# Fitting a nanobody to a barstar domain-containing protein

The starting design is a 124-residue nanobody directed at a barstar (barnase inhibitor) domain-containing protein from Streptomyces.

Target sequence: MPKKTPPTELVVDLRGRSFDTLDEFWDAVAGPLGLPEGFGRNPDALRDTLQAGGVSEVVDSYDVIVVHADKRGIFASRDHETRALRTAFAGRRSQLLAHPLS

Starting nanobody: EVQLVESGGGVVQPGGSLRLSCAASGFAISLATMYWYRQAAGIERELIASIIRRGNTYYVDSVKGRFTISRDNSENTMYLQMNSLRAEDTGLYYCAALEYYEIDGSLYAGKGYWGQGTLVTVSS

The two are predicted to dock like this:
């Protein structure tokens, strides 16, 4: 009987960094996520990449995408943009983990 | 030398159709993710459609159901079929490509390439 392969996981670890703007966050994840140049830099475009697929061969080659960040800067914010960003990661294929500072 | 050359742009009435082509040379499109971008006047270039190496596709909501991306690996050419065109589809359409490399079973994005664009004007 065939053996089920464990889910493959892409881990993007941004802990130790602070992001005061979404642009800084986009700059940090574009390379690790294999995103195309000039990609729409907003939570809706990210959600489409993570959940729908068809944009990045890197993202689409893993079962699960996990991003780790410190709970500071934009990830300590409660505004609508930060909430939209967390919503973009909320799906069966991705997680955003904002870690408390000590 | 890598080149991406778009063609097929023109003037069309609302509700009309156009088919854009992107002829590639210097690399095999079967080894890349291929993209269509659109740039309206005064606006940043936006990704509107893509097709990954395995053939899975992506479309932004504003074109979903009206535009179809496809490719012919034997002709090394990508296409965008645009139906039910609207005035808001007016803009410069670029093809783009992103190569990938595999190192020790891990996949990484490599070099990116851009075409020069083909103009689409939707007006009555």
């Amino acid at each position: 009987m065939p053996k089920k392969t464990p889910p493959t996981e892409l881990v993007v670890d941004l802990r130790g960094r602070s992001f005061d703007t979404l642009d800084e966050f986009w700059d940090a994840v574009a390379g690790p996520l294999g995103l195309p140049e000039g990609f729409g830099r907003n939570p809706d475009a990210l959600r489409d990449t993570l959940q729908a697929g068809g944009v990045s061969e890197v993202v689409d080659s893993y079962d699960v995408i996990v991003v780790h960040a410190d709970k500071r800067g934009i990830f300590a914010s409660r505004d609508h943009e930060t909430r939209a960003l967390r919503t973009a990661f909320a799906g069966r294929r991705s997680q955003l983990l904002a870690h408390p500072l000590s | 030398e890598v080149q991406l050359v778009e063609s097929g742009g023109g003037v069309v009435q609302p509700g009309g159709s156009l088919r854009l082509s992107c002829a590639a040379s210097g690399f095999a499109i079967s080894l890349a993710t291929m993209y269509w971008y659109r740039q309206a006047a005064g606006i940043e270039r936006e990704l509107i459609a893509s097709i990954i190496r395995r053939g899975n596709t992506y479309y932004v909501d504003s074109v979903k159901g009206r535009f179809t991306i496809s490719r012919d690996n034997s002709e090394n050419t990508m296409y965008l079929q645009m139906n039910s065109l609207r005035a808001e589809d007016t803009g410069l359409y670029y093809c783009a490509a992103l190569e990938y490399y595999e190192i020790d079973g891990s996949l990484y994005a490599g070099k990116g390439y851009w075409g020069q664009g083909t103009l689409v004007t939707v007006s009555s």

All structures here are predicted, and the effect of each swap is inferred from the modelled interface rather than measured. Residues are numbered sequentially along each chain, not by an antibody scheme.

The nanobody sits over two target loop segments, Gly34 to Phe39 and Gly53 to Ser56, and nearby helical residues. The surface offers exposed backbone and several acidic side chains. From the binder's CDR1 and CDR2 loops, Tyr35 and Ser50 hydrogen-bond to that backbone, Tyr58 to target Asp48, and Arg53 forms a salt bridge with target Glu57. In CDR3, Tyr100 lies against target Glu57 and Val58.

## 1. L107V and G112E

Together, L107V and G112E improve predicted binding. Binder Leu107 touches only target Glu57, while the shorter, branched valine also meets Val58 and Ser61. Binder Gly112 has no steady partner, but glutamate rests on target Pro36 and Glu37 and hydrogen-bonds to the Glu37 backbone, despite their like charges. Nearby, binder Leu98 gains contact with target Pro36, and binder Tyr37 loses a hydrogen bond. Either swap could supply the gain, and both enter the current lead.

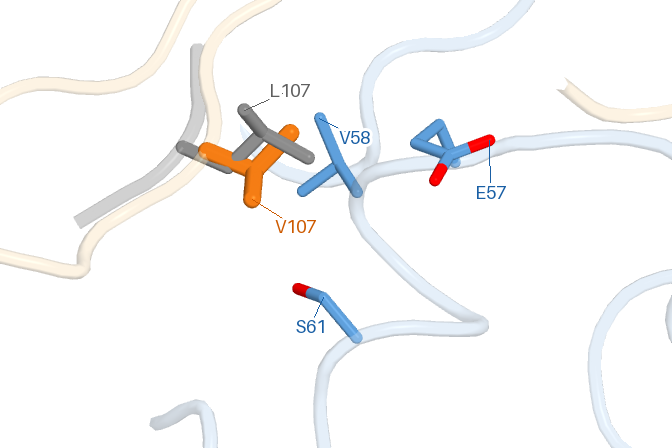
L107V beside target Glu57, Val58 and Ser61, with the old side chain gray, the new one orange and target residues blue. Dashes in these pictures mark polar contacts in a single prediction; a bond that most other predictions lack is treated as absent in the text.

## 2. T57Y and E112Y

Computed binding goes down with T57Y and E112Y. Binder position 57 only grazes the target either way. Tyr112 still covers target Pro36 and Glu37 but lacks glutamate's backbone hydrogen bond, a plausible cause that this pair cannot isolate.

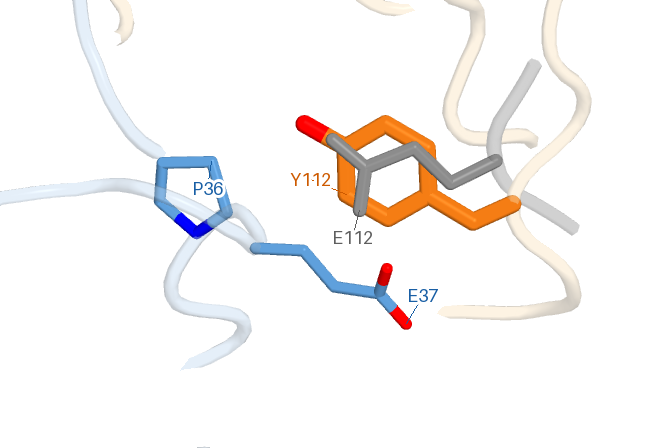
E112Y beside target Pro36 and Glu37.

## 3. Y100R

Y100R sharply reduces predicted binding. In the current lead, the tyrosine lies along target Ser56, Glu57 and Val58 and hydrogen-bonds to the backbone of Gly34 and Glu57. With arginine, the nanobody cannot be placed reliably. A positive charge apparently cannot replace the ring and hydroxyl, even near an acidic residue.

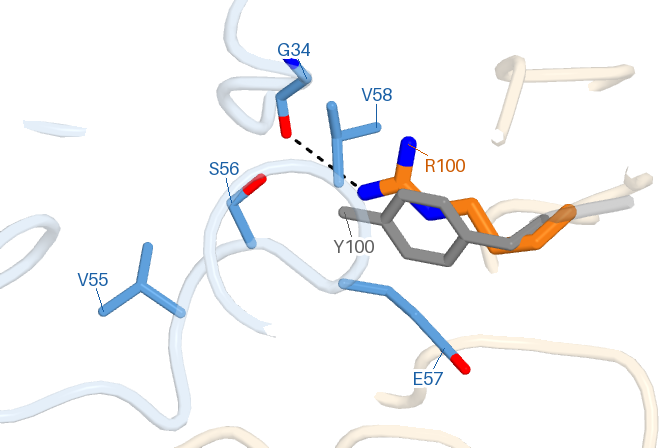
Y100R with target Gly34 and Val55 to Val58.

## 4. I52T and L98F

With I52T and L98F, computed binding falls steeply. Binder Ile52 normally touches target Gly54 and Asp60, and binder Leu98 touches target Pro36. The variant has no dependable pose, so contacts cannot tell us which swap does the damage.

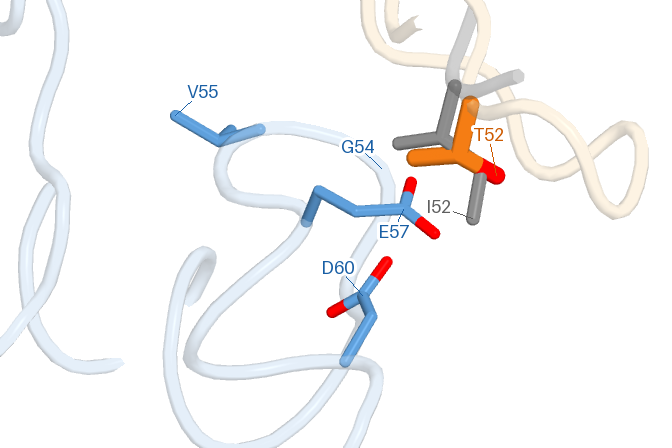
I52T among target Gly54, Val55, Glu57 and Asp60.

## 5. Y100F and E112L

Predicted binding is reduced by Y100F and E112L. Binder Phe100 keeps only its contact with target Glu57, and binder Leu112 only that with target Glu37. Both lose their hydrogen bonds to the target backbone, suggesting that a polar tip matters at one or both positions.

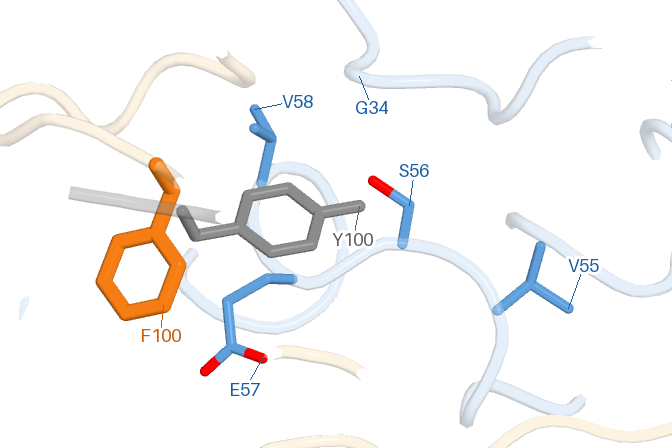
Y100F with target Gly34 and Val55 to Val58.

## 6. Y108F and E112D

The pair Y108F and E112D lowers computed binding. Either ring at binder position 108 only brushes target Val58. Asp112, one carbon shorter than glutamate, loses the packing and hydrogen bond yet stays near the negative charge of target Glu37. It probably keeps the repulsion without the compensation.

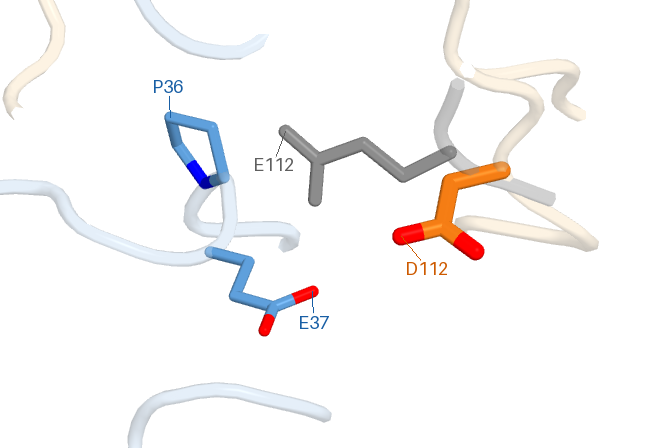
E112D near target Pro36 and Glu37.

## 7. A28S and A109P

Computed binding goes up with A28S and A109P, and both join the current lead. Binder position 28 has no lasting target contact, and Pro109 touches target Gly34 just as alanine does. The contacts do not explain the gain, though proline may stiffen CDR3 in a useful shape.

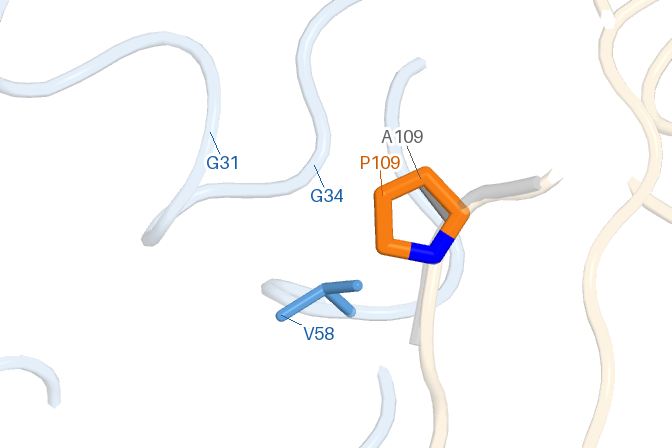
A109P with target Gly31, Gly34 and Val58.

## 8. Y58V

Predicted binding is greatly reduced by Y58V. Valine still touches target Gly54 and Val55, but loses tyrosine's packing and hydrogen bond with target Asp48. Some contacts elsewhere loosen too. Reaching Asp48 appears to be an important job of this position.

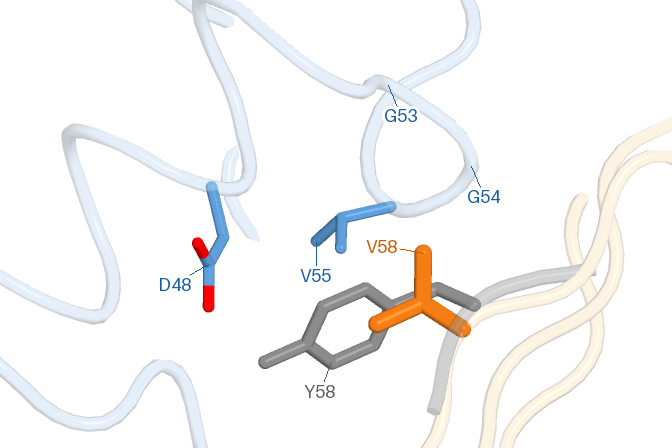
Y58V beside target Asp48 and Gly53 to Val55.

## 9. Y35M and S50H

Y35M and S50H bring a large drop in computed binding. In the current lead, Tyr35 and Ser50 hydrogen-bond to the backbone of target Val55 and Gly54, respectively. Methionine has no hydroxyl, and histidine may crowd the serine's space, but without a trustworthy pose both ideas remain conjecture.

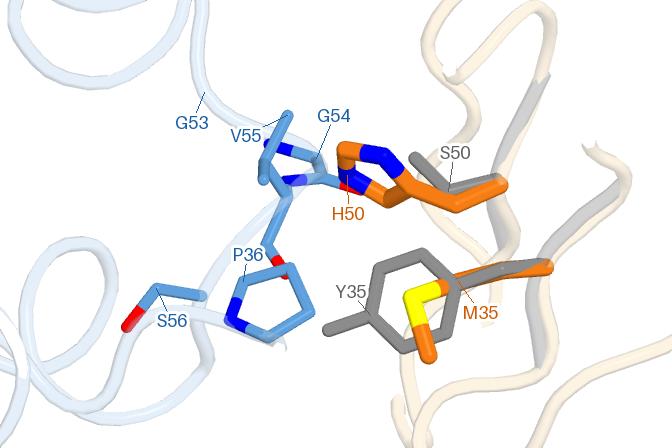
Y35M and S50H laid onto the earlier design's pose, with target Pro36 and Gly53 to Ser56.

## 10. Y100T and V107Q

After Y100T and V107Q, predicted binding is much reduced. Binder Thr100 touches only target Glu57 and makes no backbone hydrogen bond, and neither new side chain contacts target Val58. Binder Arg53 also loses its salt bridge. Uncovering the hydrophobic valine may be part of the cost.

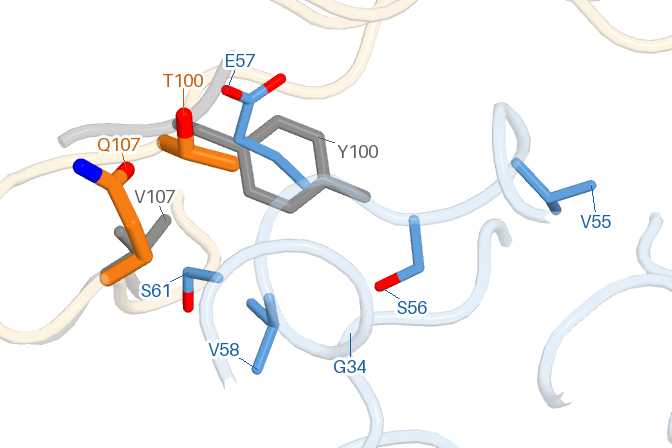
Y100T and V107Q with target Gly34, Val55 to Val58 and Ser61.

## 11. Y58E and E112D

Computed binding goes far down with Y58E and E112D, and no reliable pose emerges. Glutamate would replace a hydrogen-bond donor to target Asp48 with a repelling charge, while aspartate repeats the shortening seen in step 6. Both may contribute.

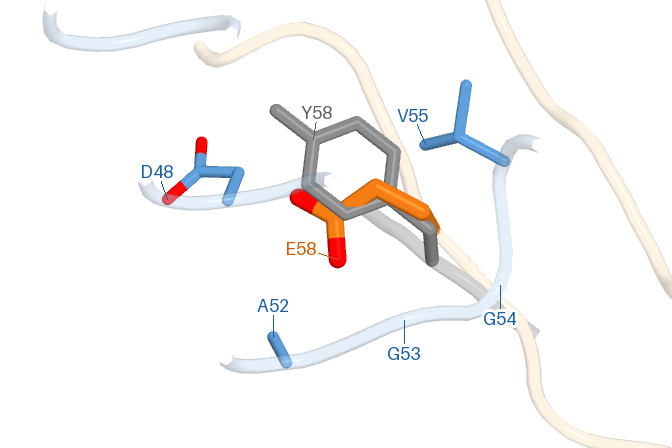
Y58E near target Asp48 and Ala52 to Val55.

## 12. Y35F and Y58K

Combining Y35F with Y58K strongly reduces predicted binding. The swaps remove the hydroxyls available to the backbone of target Val55 and to target Asp48. Lysine could in principle pair with that aspartate, but the complex is too uncertain to show this or to apportion the loss.

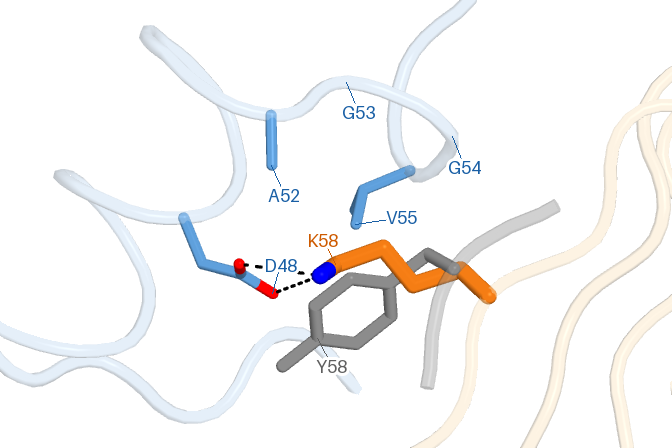
Y58K near target Asp48 and Ala52 to Val55.

## 13. S106I

S106I improves predicted binding and is carried into the current lead. Serine and isoleucine both only skim target Tyr62, so the contacts offer no clear explanation. A branched, hydrophobic side chain might influence the shape of the binder loop.

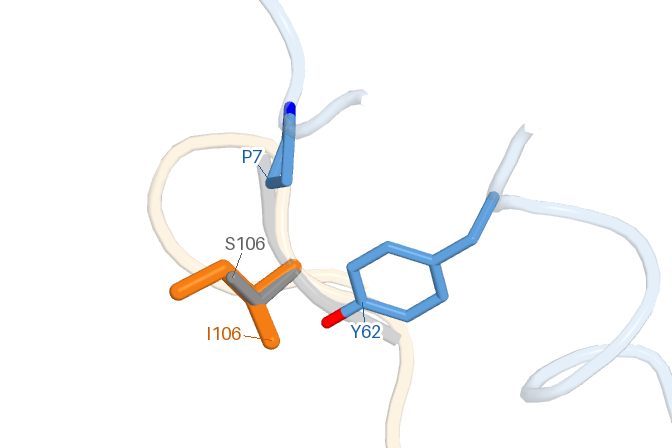
S106I with target Pro7 and Tyr62.

## 14. G105Y

With G105Y, computed binding goes down. Glycine hardly meets the target, whereas tyrosine lies against target Lys4, Thr5 and Pro6, and binder Asp104 also reaches that lysine. Added contact is no guarantee of gain: the loop may need glycine's backbone freedom.

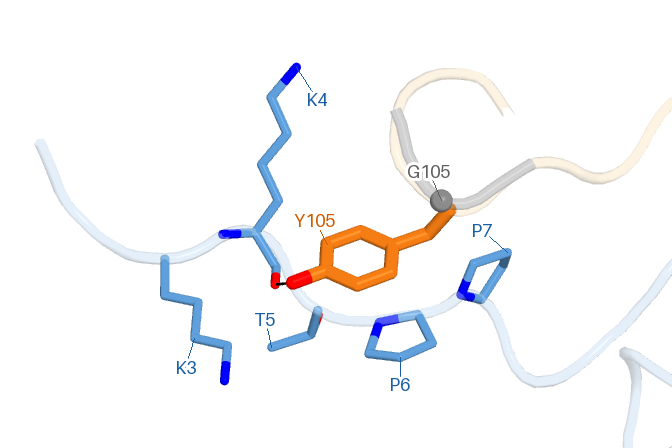
G105Y beside target Lys3 to Pro7.

## 15. I52T

Predicted binding is essentially unchanged by I52T, and the current lead keeps isoleucine. Both side chains touch target Gly54 and Glu57. This tolerance points to L98F, or the combination, as the trouble in step 4, although the lead has changed since then.

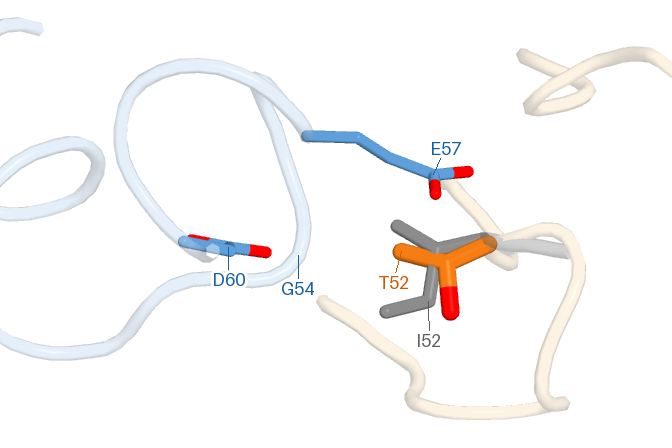
I52T with target Gly54, Glu57 and Asp60.

## 16. A32K and S50I

A32K and S50I send computed binding sharply down, leaving the pose uncertain. Binder Ala32 scarcely touches target Glu57, while binder Ser50 makes a hydrogen bond to target Gly54 that an isoleucine side chain cannot. As in step 9, enlarging the serine accompanies a large loss, but a second swap again clouds the cause.

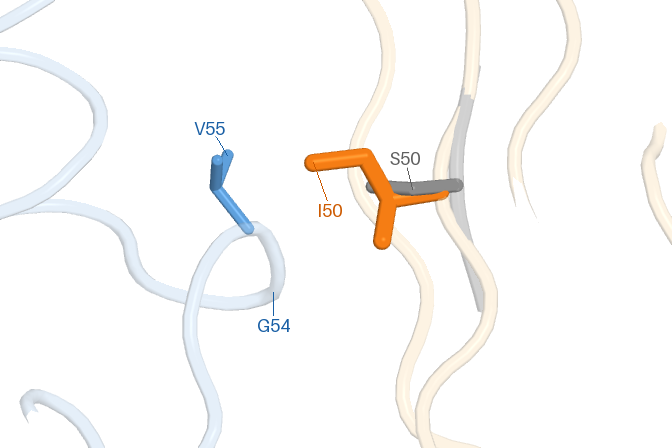
S50I laid onto the earlier design's pose, beside target Gly54 and Val55.

## 17. Y58R

Y58R reduces predicted binding. Arginine forms a salt bridge with target Asp48 and touches Ala52 and Gly54, but gives up tyrosine's contact with target Val55. Valine in step 8 has the opposite shortcoming, so tyrosine seems to suit this site by spanning both target Asp48 and Val55.

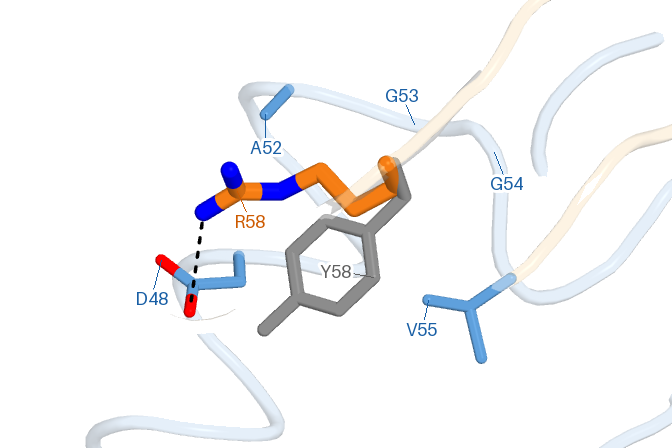
Y58R near target Asp48 and Ala52 to Val55.

## 18. T33V

Computed binding drops with T33V. In the current lead, Thr33 hydrogen-bonds to target Glu57. Valine, similar in shape but without a hydroxyl, merely rests against it, and binder Tyr100 also loses its bond to that residue's backbone. The hydroxyl is the likely difference.

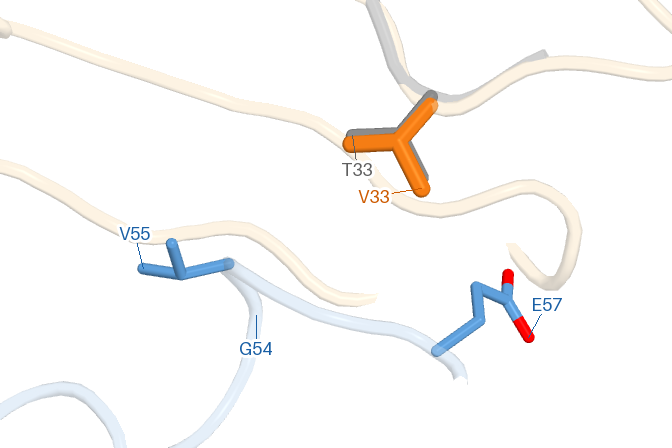
T33V with target Gly54, Val55 and Glu57.

## 19. R53Q and E112I

Predicted binding is heavily reduced by R53Q and E112I. Binder Gln53 keeps its packing and backbone hydrogen bond with target Glu57 but, being neutral, loses the salt bridge. Binder Ile112 makes no steady target contact. These two losses cannot be weighed separately.

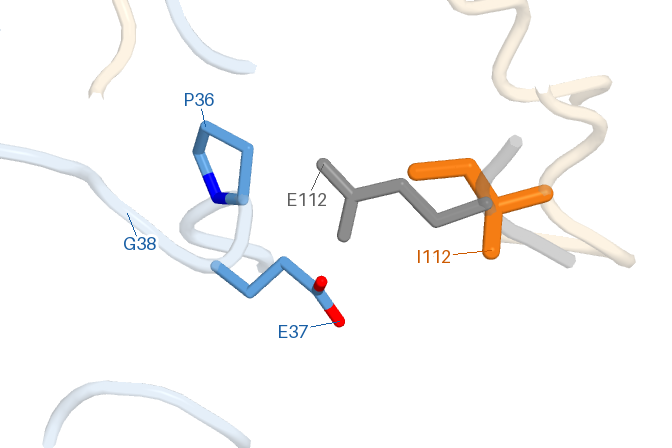
E112I near target Pro36, Glu37 and Gly38.

## What this target wants from a binder

The best design is the lead from step 13, carrying A28S, S106I, L107V, A109P and G112E. Its predicted binding is far better than the starting design's, and its interface is modelled with confidence.

Final nanobody: EVQLVESGGGVVQPGGSLRLSCAASGFSISLATMYWYRQAAGIERELIASIIRRGNTYYVDSVKGRFTISRDNSENTMYLQMNSLRAEDTGLYYCAALEYYEIDGIVYPGKEYWGQGTLVTVSS

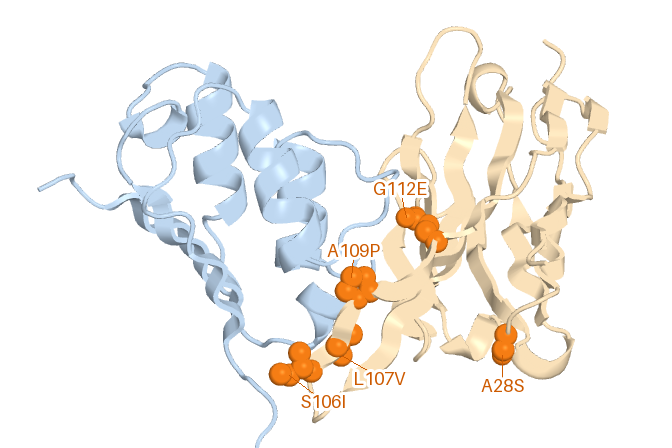
The whole final complex, with the target pale blue, the binder pale orange and side chains that differ from the start as orange spheres.

The predictions favor side chains that both cover the target's loops and hydrogen-bond to them or their neighbors. Single swaps support binder Tyr58, spanning target Asp48 and Val55, binder Tyr100, linking the two loop regions, and binder Thr33, offering a hydroxyl to target Glu57. Paired swaps suggest keeping the binder's aromatic Tyr35, small polar Ser50, positive Arg53 and aliphatic Leu98, along with Glu112, which is long enough to reach the backbone of target Glu37.

Elsewhere in CDR3, the predictions favor Ile106 and, with credit less certain, Val107 and Pro109. Binder position 52 tolerates threonine. They argue against replacing binder Gly105 with a bulky ring, removing hydrogen-bonding hydroxyls, or trading interface tyrosines for positive charges simply because the target is acidic.